Scientist: The target is a bacterial chorismate mutase: MPTRALRGAITCDADSKDEILSRTAQVLTELFARNHIGNDCITSIFFTATADLTAVAPAAGARAFGLTDVPLLCAQEMAVAGSLPRCIRVMLHFDCDLARSELNHVFLRDATALRPDLSEPGDEL

The starting minibinder is: SFKEEVEKRIERIEELLEQGKYEEARKEAFELLFFVFRNKKLSKKDRKIVLKLHLEVLDKIFKSQ

Predicted complex (target, then binder):
Amino acid sequence: MPTRALRGAITCDADSKDEILSRTAQVLTELFARNHIGNDCITSIFFTATADLTAVAPAAGARAFGLTDVPLLCAQEMAVAGSLPRCIRVMLHFDCDLARSELNHVFLRDATALRPDLSEPGDEL
Amino acid sequence: SFKEEVEKRIERIEELLEQGKYEEARKEAFELLFFVFRNKKLSKKDRKIVLKLHLEVLDKIFKSQ
Repeated sequence: MPTRALRGAITCDADSKDEILSRTAQVLTELFARNHIGNDCITSIFFTATADLTAVAPAAGARAFGLTDVPLLCAQEMAVAGSLPRCIRVMLHFDCDLARSELNHVFLRDATALRPDLSEPGDEL
Repeated sequence: SFKEEVEKRIERIEELLEQGKYEEARKEAFELLFFVFRNKKLSKKDRKIVLKLHLEVLDKIFKSQ
């Protein structure tokens, strides 16, 4: 069974623990739901957060979500001028038989601007 | 039925929250999430209901700390 990768992204309204943890849970839930992911198939989850998000690491949100036996890593997102602020990005690797074209990447809230071609109605809310 | 099972699990999670058993509620909510995710007939509305419940459980856990 090959390994595939999923991308997700979501924005926060504020640099707060509650906001970062809840938005991390939100994007992970949609990634799992839209791709029918089983917990035992997840290889690793890599997070970035923009420099304006400092209150807590998104990985703590993933642990609170229940992903306690999955390797997690957080890094700071590249500080590119004009880029989307208060953004959490996710790279998830998992085992599945799906083709790359069958994967459902998830971009929520203001992060829909990163891939408007992949958004579902209501993702921007 | 699938919907009846989901409703029973939601009621169980709500009972655990009322009893202050937040870690047990989190475990049940996590299991319910993956039970639901494997059903390809789920609507976007049903996904949002399950997400909302999971976030409520997490909120209780964070506020209890």

Every structure and every effect on binding here is computed, not measured. What does Leu55→Met do in the binder?

Colleague: It is predicted to be harmless. Leucine touches the target's Ser22, while methionine reaches Ala25 instead, apparently an even trade. The starting design remains the current lead.

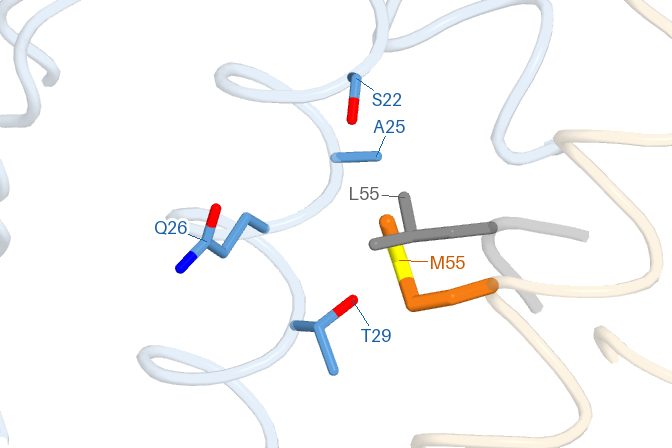
Leu55→Met near target Ser22 and Ala25, with the old side chain gray, the new one orange and the target blue. Only one of the repeated predictions is pictured each time, with dashes for its possible hydrogen bonds; the description keeps to bonds found in a majority of the models.

Scientist: And Arg47→Phe with Leu58→Asp?

Colleague: Computed binding goes down, so the lead stays. Arg47 forms a salt bridge with target Glu30, and Leu58 rests on target Ala64. The variant has no reliable placement, but losing an ion pair or putting charge against a nonpolar surface could each be costly.

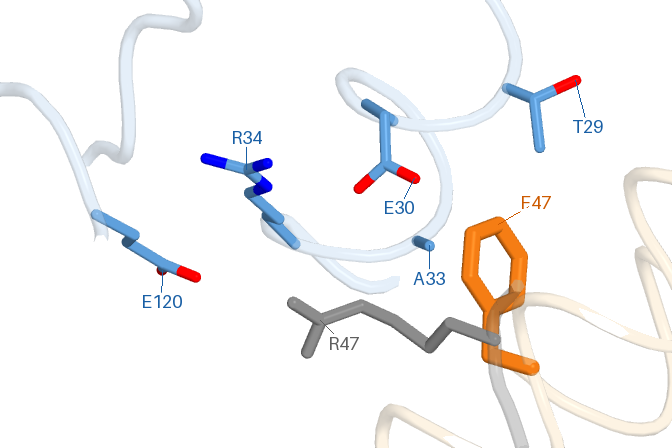
Arg47→Phe near target Glu30 and Arg34, overlaid on the earlier pose.

Scientist: What about Leu33→Met?

Colleague: Predicted binding is unchanged, as is the lead. Methionine keeps leucine's contact with target Phe65 and adds Thr29, to no evident benefit.

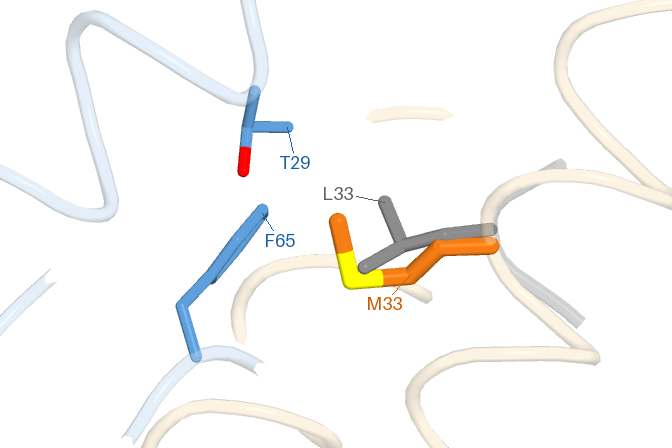
Leu33→Met beside target Thr29 and Phe65.

Scientist: How does Leu51→Lys fare?

Colleague: The predicted effect is strongly positive, making this the current lead. Leucine lies against target Gln26 and Thr29. Lysine keeps Thr29 and forms a salt bridge with Glu30, so a positive charge seems to suit this polar patch. The binder also shifts, and its Arg26 now hydrogen-bonds to the backbone of target Phe65, which may contribute.

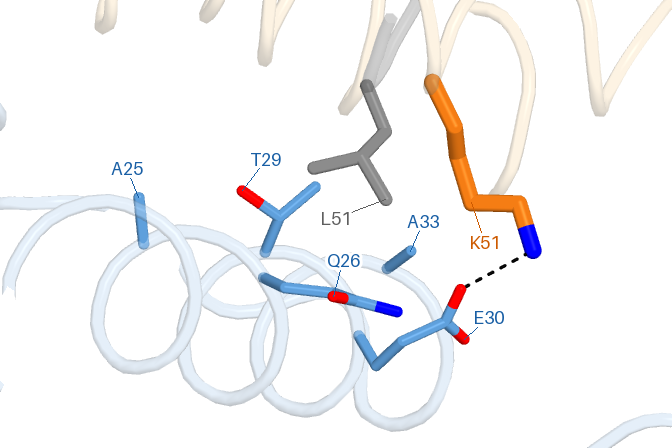
Leu51→Lys near target Gln26, Thr29 and Glu30.

Scientist: What happens with Arg26→Phe and Phe62→Tyr?

Colleague: That variant is predicted to bind far worse and is dropped. Its position is uncertain, but phenylalanine cannot supply Arg26's hydrogen bond, and tyrosine brings a hydroxyl to Phe62's nonpolar site at target Leu21, Ala25, Gly61 and Ala64. Either could matter.

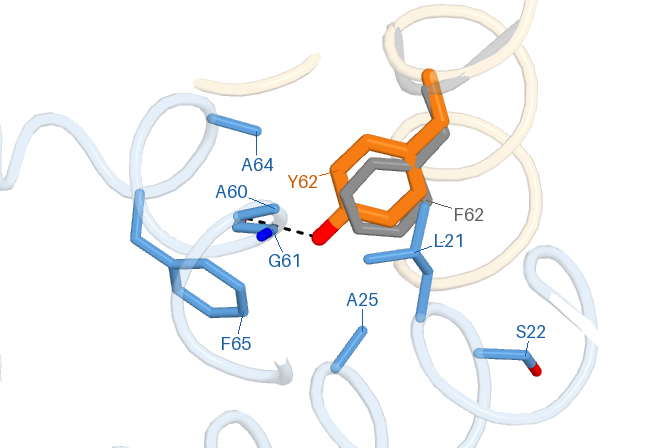
Phe62→Tyr near target Leu21, Ala25 and Ala64.

Scientist: And Phe34→Ile with Phe37→Tyr?

Colleague: Computed binding goes up sharply, and both enter the lead. Phe34 touches target His36 and Ile37, whereas isoleucine touches Phe32 and His36. Tyr37 keeps its predecessor's packing on target Ala33 and backbone hydrogen bond to His36. The binder's Arg38 gains a bond to the His36 backbone too. The pair may fit this loop better, though their shares cannot be separated.

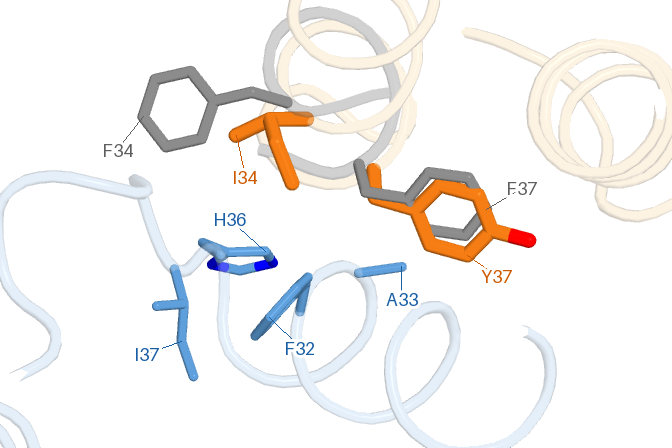
Phe34→Ile and Phe37→Tyr near target Phe32, Ala33 and His36.

Scientist: What of Arg47→Lys with His54→Phe?

Colleague: The predicted effect is neutral, so the lead holds. Neither residue at 47 steadily touches the target in this pose. Phe54 loses histidine's hydrogen bond to target Thr29 but still packs against Thr29 and Phe65, suggesting the bond is dispensable.

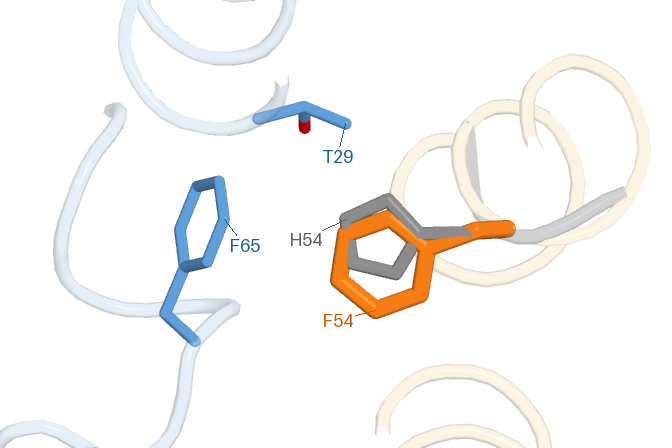
His54→Phe beside target Thr29 and Phe65.

Scientist: How about Phe30→Trp with Arg38→His?

Colleague: The variant is inferior by the score and is set aside. Tryptophan keeps phenylalanine's contact with target Phe32 but loses Asn39. His38 trades arginine's bond to the target's His36 backbone for bonds to His36 and the Ala33 backbone, while the binder's Tyr37 loses its backbone bond. That rearrangement may be the cost.

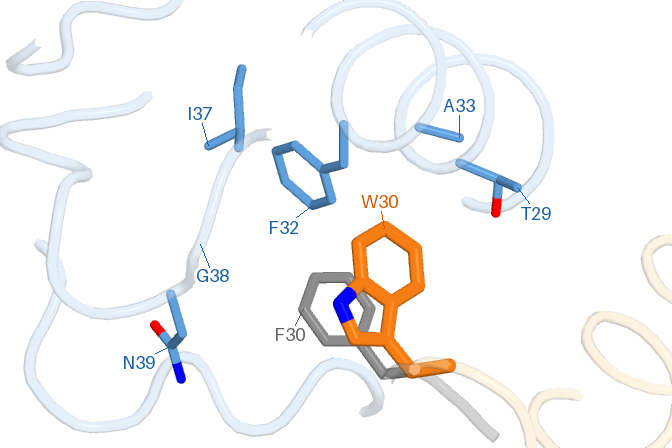
Phe30→Trp near target Phe32 and Asn39.

Scientist: And Ala29→Gly with Arg38→Lys?

Colleague: This pair is predicted to bind better and joins the lead. Binder position 29 has no steady contact either way. Lysine stays against target His36 without arginine's hydrogen bond, and the binder's Tyr37 picks up target Arg34. Several other contacts disappear, so the gain has no clear explanation.

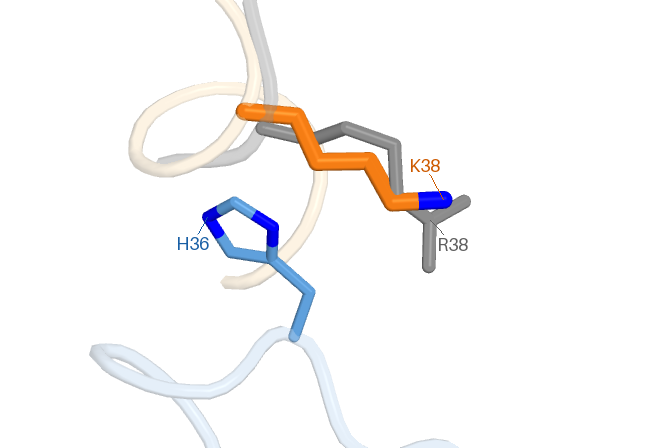
Arg38→Lys beside target His36.

Scientist: What do Arg26→Met and Leu33→Ala do?

Colleague: They are predicted to be very harmful, and neither is kept. Methionine touches target Ala64 and Phe65 but cannot make arginine's hydrogen bond. Alanine only grazes target Ala33, where leucine packs. The binder shifts, perhaps because two supports weaken together.

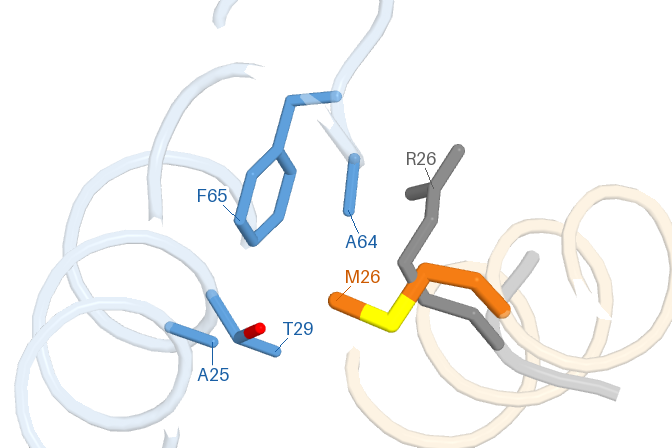
Arg26→Met near target Ala64 and Phe65, with the old binder overlaid on the new pose.

Scientist: What about Phe30→Val with Leu55→Phe?

Colleague: Computed binding goes down steeply, so the lead stands. Valine loses phenylalanine's contact with target Phe32 and hardly reaches Thr29. Phe55 retains only target Gln26, where leucine also covers Ala25. The binder moves and its Arg26 leaves target Phe65, suggesting a poorer match in shape.

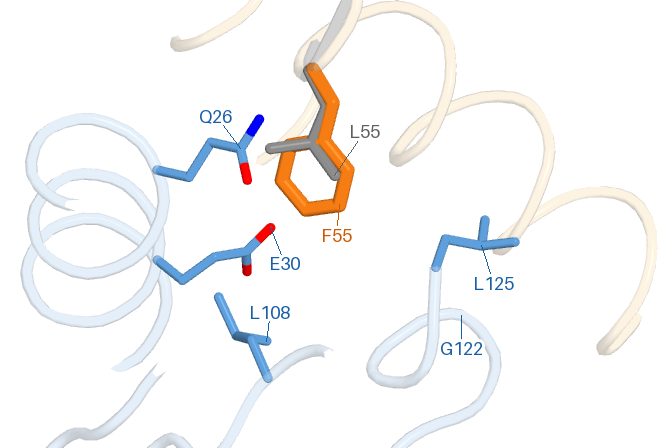
Leu55→Phe near target Gln26 and Glu30, with the old binder overlaid on the new pose.

Scientist: And Phe30→Ile with Leu33→Met?

Colleague: The predicted effect is strongly negative, and the lead is retained. The pose shifts, with Ile30 moving from target Phe32 to Phe65, and Met33 from target Ala33 to Thr29 and Glu30. Methionine was tolerated in the starting design, which hints that losing the ring at 30 matters more, though the surroundings have changed.

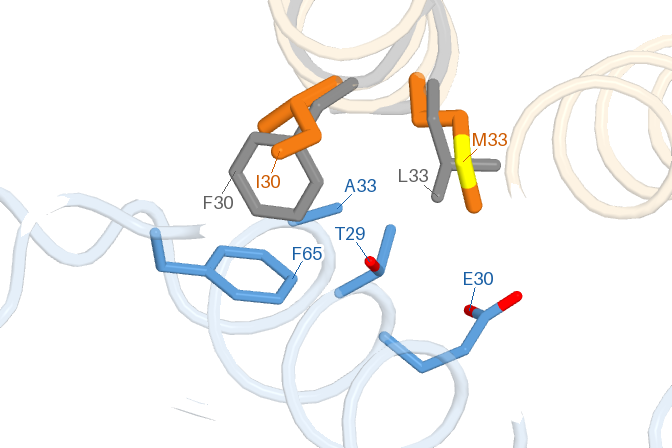
Phe30→Ile and Leu33→Met near target Thr29, Glu30 and Phe65, with the old binder overlaid on the new pose.

Scientist: How do His54→Leu and Phe62→Tyr fare?

Colleague: They are predicted to bind worse and are not adopted. Leucine loses histidine's hydrogen bond and its contact with target Phe65, just brushing Thr29. Tyr62 keeps all of phenylalanine's contacts. Lost packing at 54 is a plausible cause, but the added hydroxyl could also hurt.

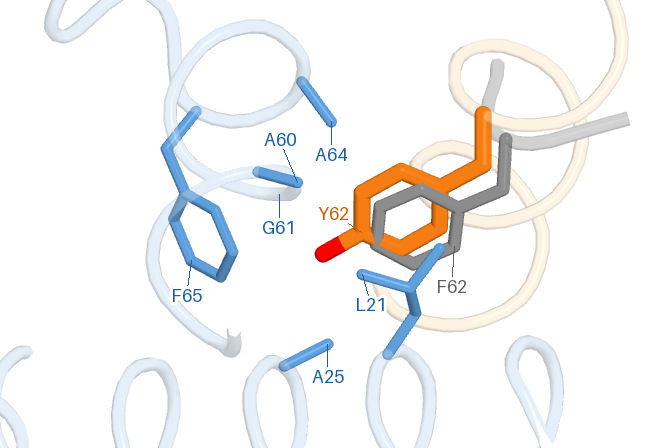
Phe62→Tyr among target Leu21, Ala25, Gly61 and Ala64.

Scientist: What about Ile34→Lys with Leu58→Asn?

Colleague: That variant is far inferior by the score and is discarded. No dependable pose emerges. Ile34 lies against target His36, and Leu58 against Ala64 and Phe65, so polar replacements may remove useful hydrophobic packing.

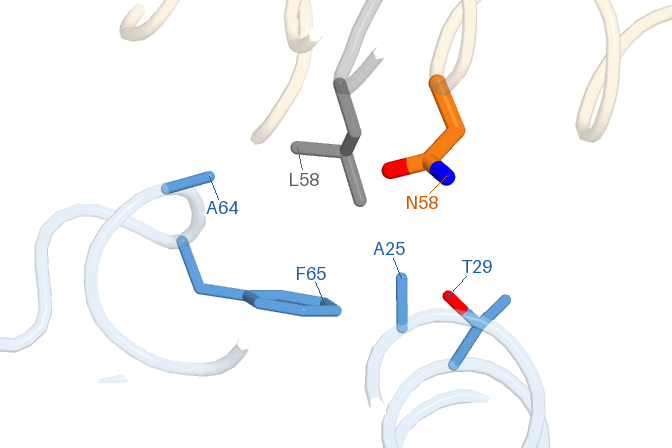
Leu58→Asn near target Ala64 and Phe65, overlaid on the earlier pose.

Scientist: And Lys38→Tyr with Leu55→Ala?

Colleague: Computed binding goes down a long way, leaving the lead in place. The new contacts are uncertain. Tyrosine may be too bulky in lysine's place beside target His36, or alanine too short to cover target Ala25 and Gln26 as leucine does.

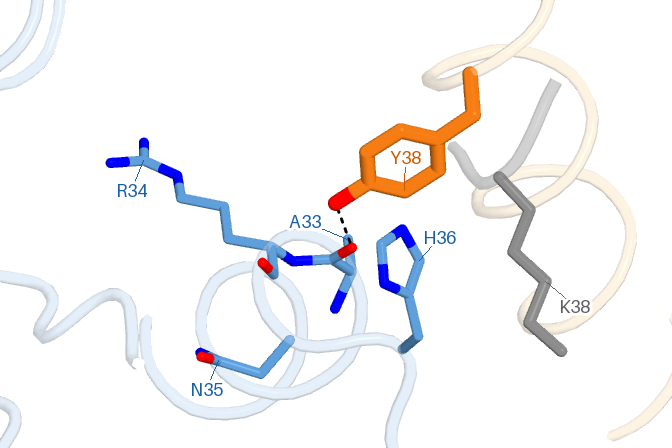
Lys38→Tyr near target Arg34 and His36.

Scientist: What happens with Val36→Ala and His54→Phe?

Colleague: They are predicted to be harmless, without displacing the lead. Binder position 36 makes no steady contact before or after. Phe54 again preserves packing against target Thr29 and Phe65, so a flat ring seems sufficient.

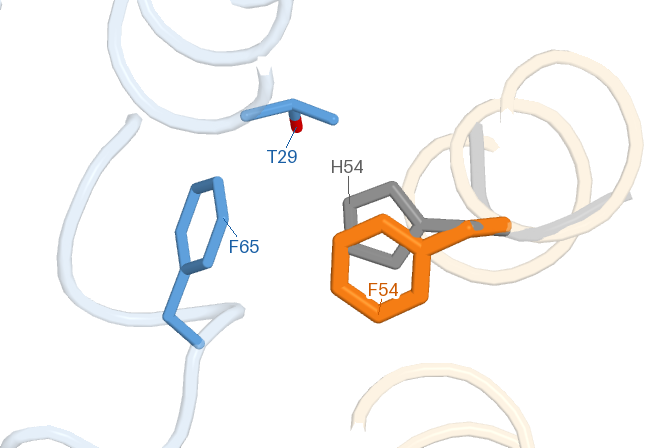
His54→Phe next to target Thr29 and Phe65.

Scientist: And Phe30→Trp alone?

Colleague: Computed binding stays level, and the lead keeps phenylalanine. Tryptophan retains target Phe32, adds Gly38, Asn39, Ile42, Phe65 and Leu67, and hydrogen-bonds to the Ile37 backbone. The binder's Tyr37 loses its backbone bond, possibly offsetting this. More contacts need not improve a prediction.

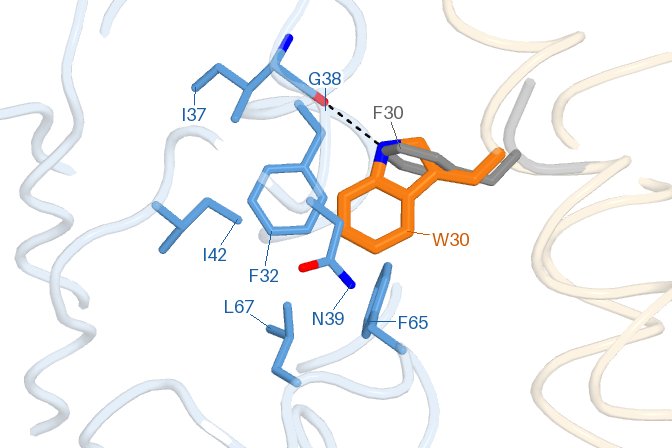
Phe30→Trp among target Phe32, Ile37, Asn39 and Phe65.

Scientist: What about Ile34→Val with Lys38→Arg?

Colleague: The variant is predicted to bind much worse and is not kept. Valine loses isoleucine's contact with target His36 and only skims Ile37. Arginine keeps lysine's contact and regains its bond to the His36 backbone. Since Arg38 served in earlier leads, the shorter valine is the likelier cause, though it is not isolated.

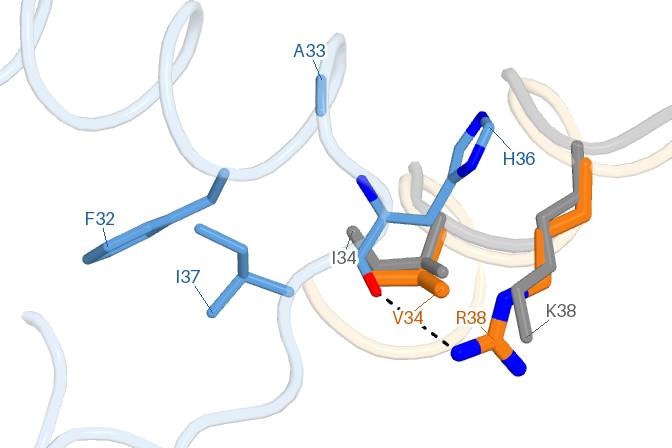
Ile34→Val and Lys38→Arg near target His36 and Ile37.

Scientist: Which design comes out best, and what does this target want?

Colleague: The current lead, carrying Ala29→Gly, Phe34→Ile, Phe37→Tyr, Arg38→Lys and Leu51→Lys, has a confidently modelled interface and is predicted to bind far better than the start: SFKEEVEKRIERIEELLEQGKYEEARKEGFELLIFVYKNKKLSKKDRKIVKKLHLEVLDKIFKSQ

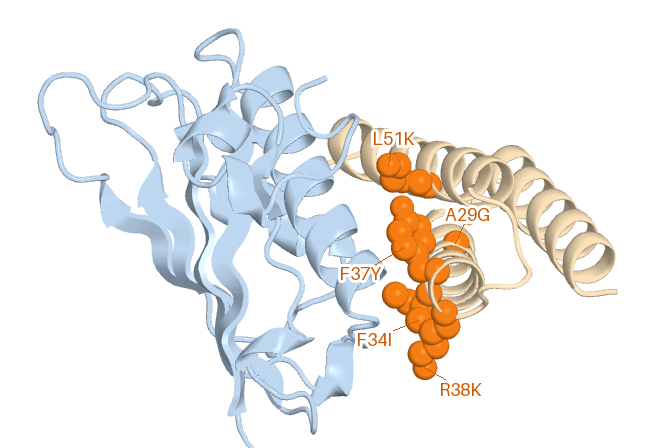
The final complex, with the target pale blue, the binder pale orange and side chains that differ from the start as orange spheres.

Colleague: On the binder's third helix, the predictions most clearly favor Lys51, pairing with target Glu30. They also favor a ring at 54 against target Thr29 and Phe65, a medium hydrophobic side chain at 55, and nonpolar Leu58 and Phe62 around target Ala64.

On the second helix, they favor Arg26 bonding to the target's Phe65 backbone, an aromatic at 30 against target Phe32, and leucine-sized bulk at 33. Ile34, Tyr37 and Lys38 suit the region around target His36.

They disfavor variants that shorten the side chains at 30, 33, 34 or 55, remove Arg26, or add polarity at 58 or 62. Those losses all come from paired substitutions, so each individual preference remains an inference.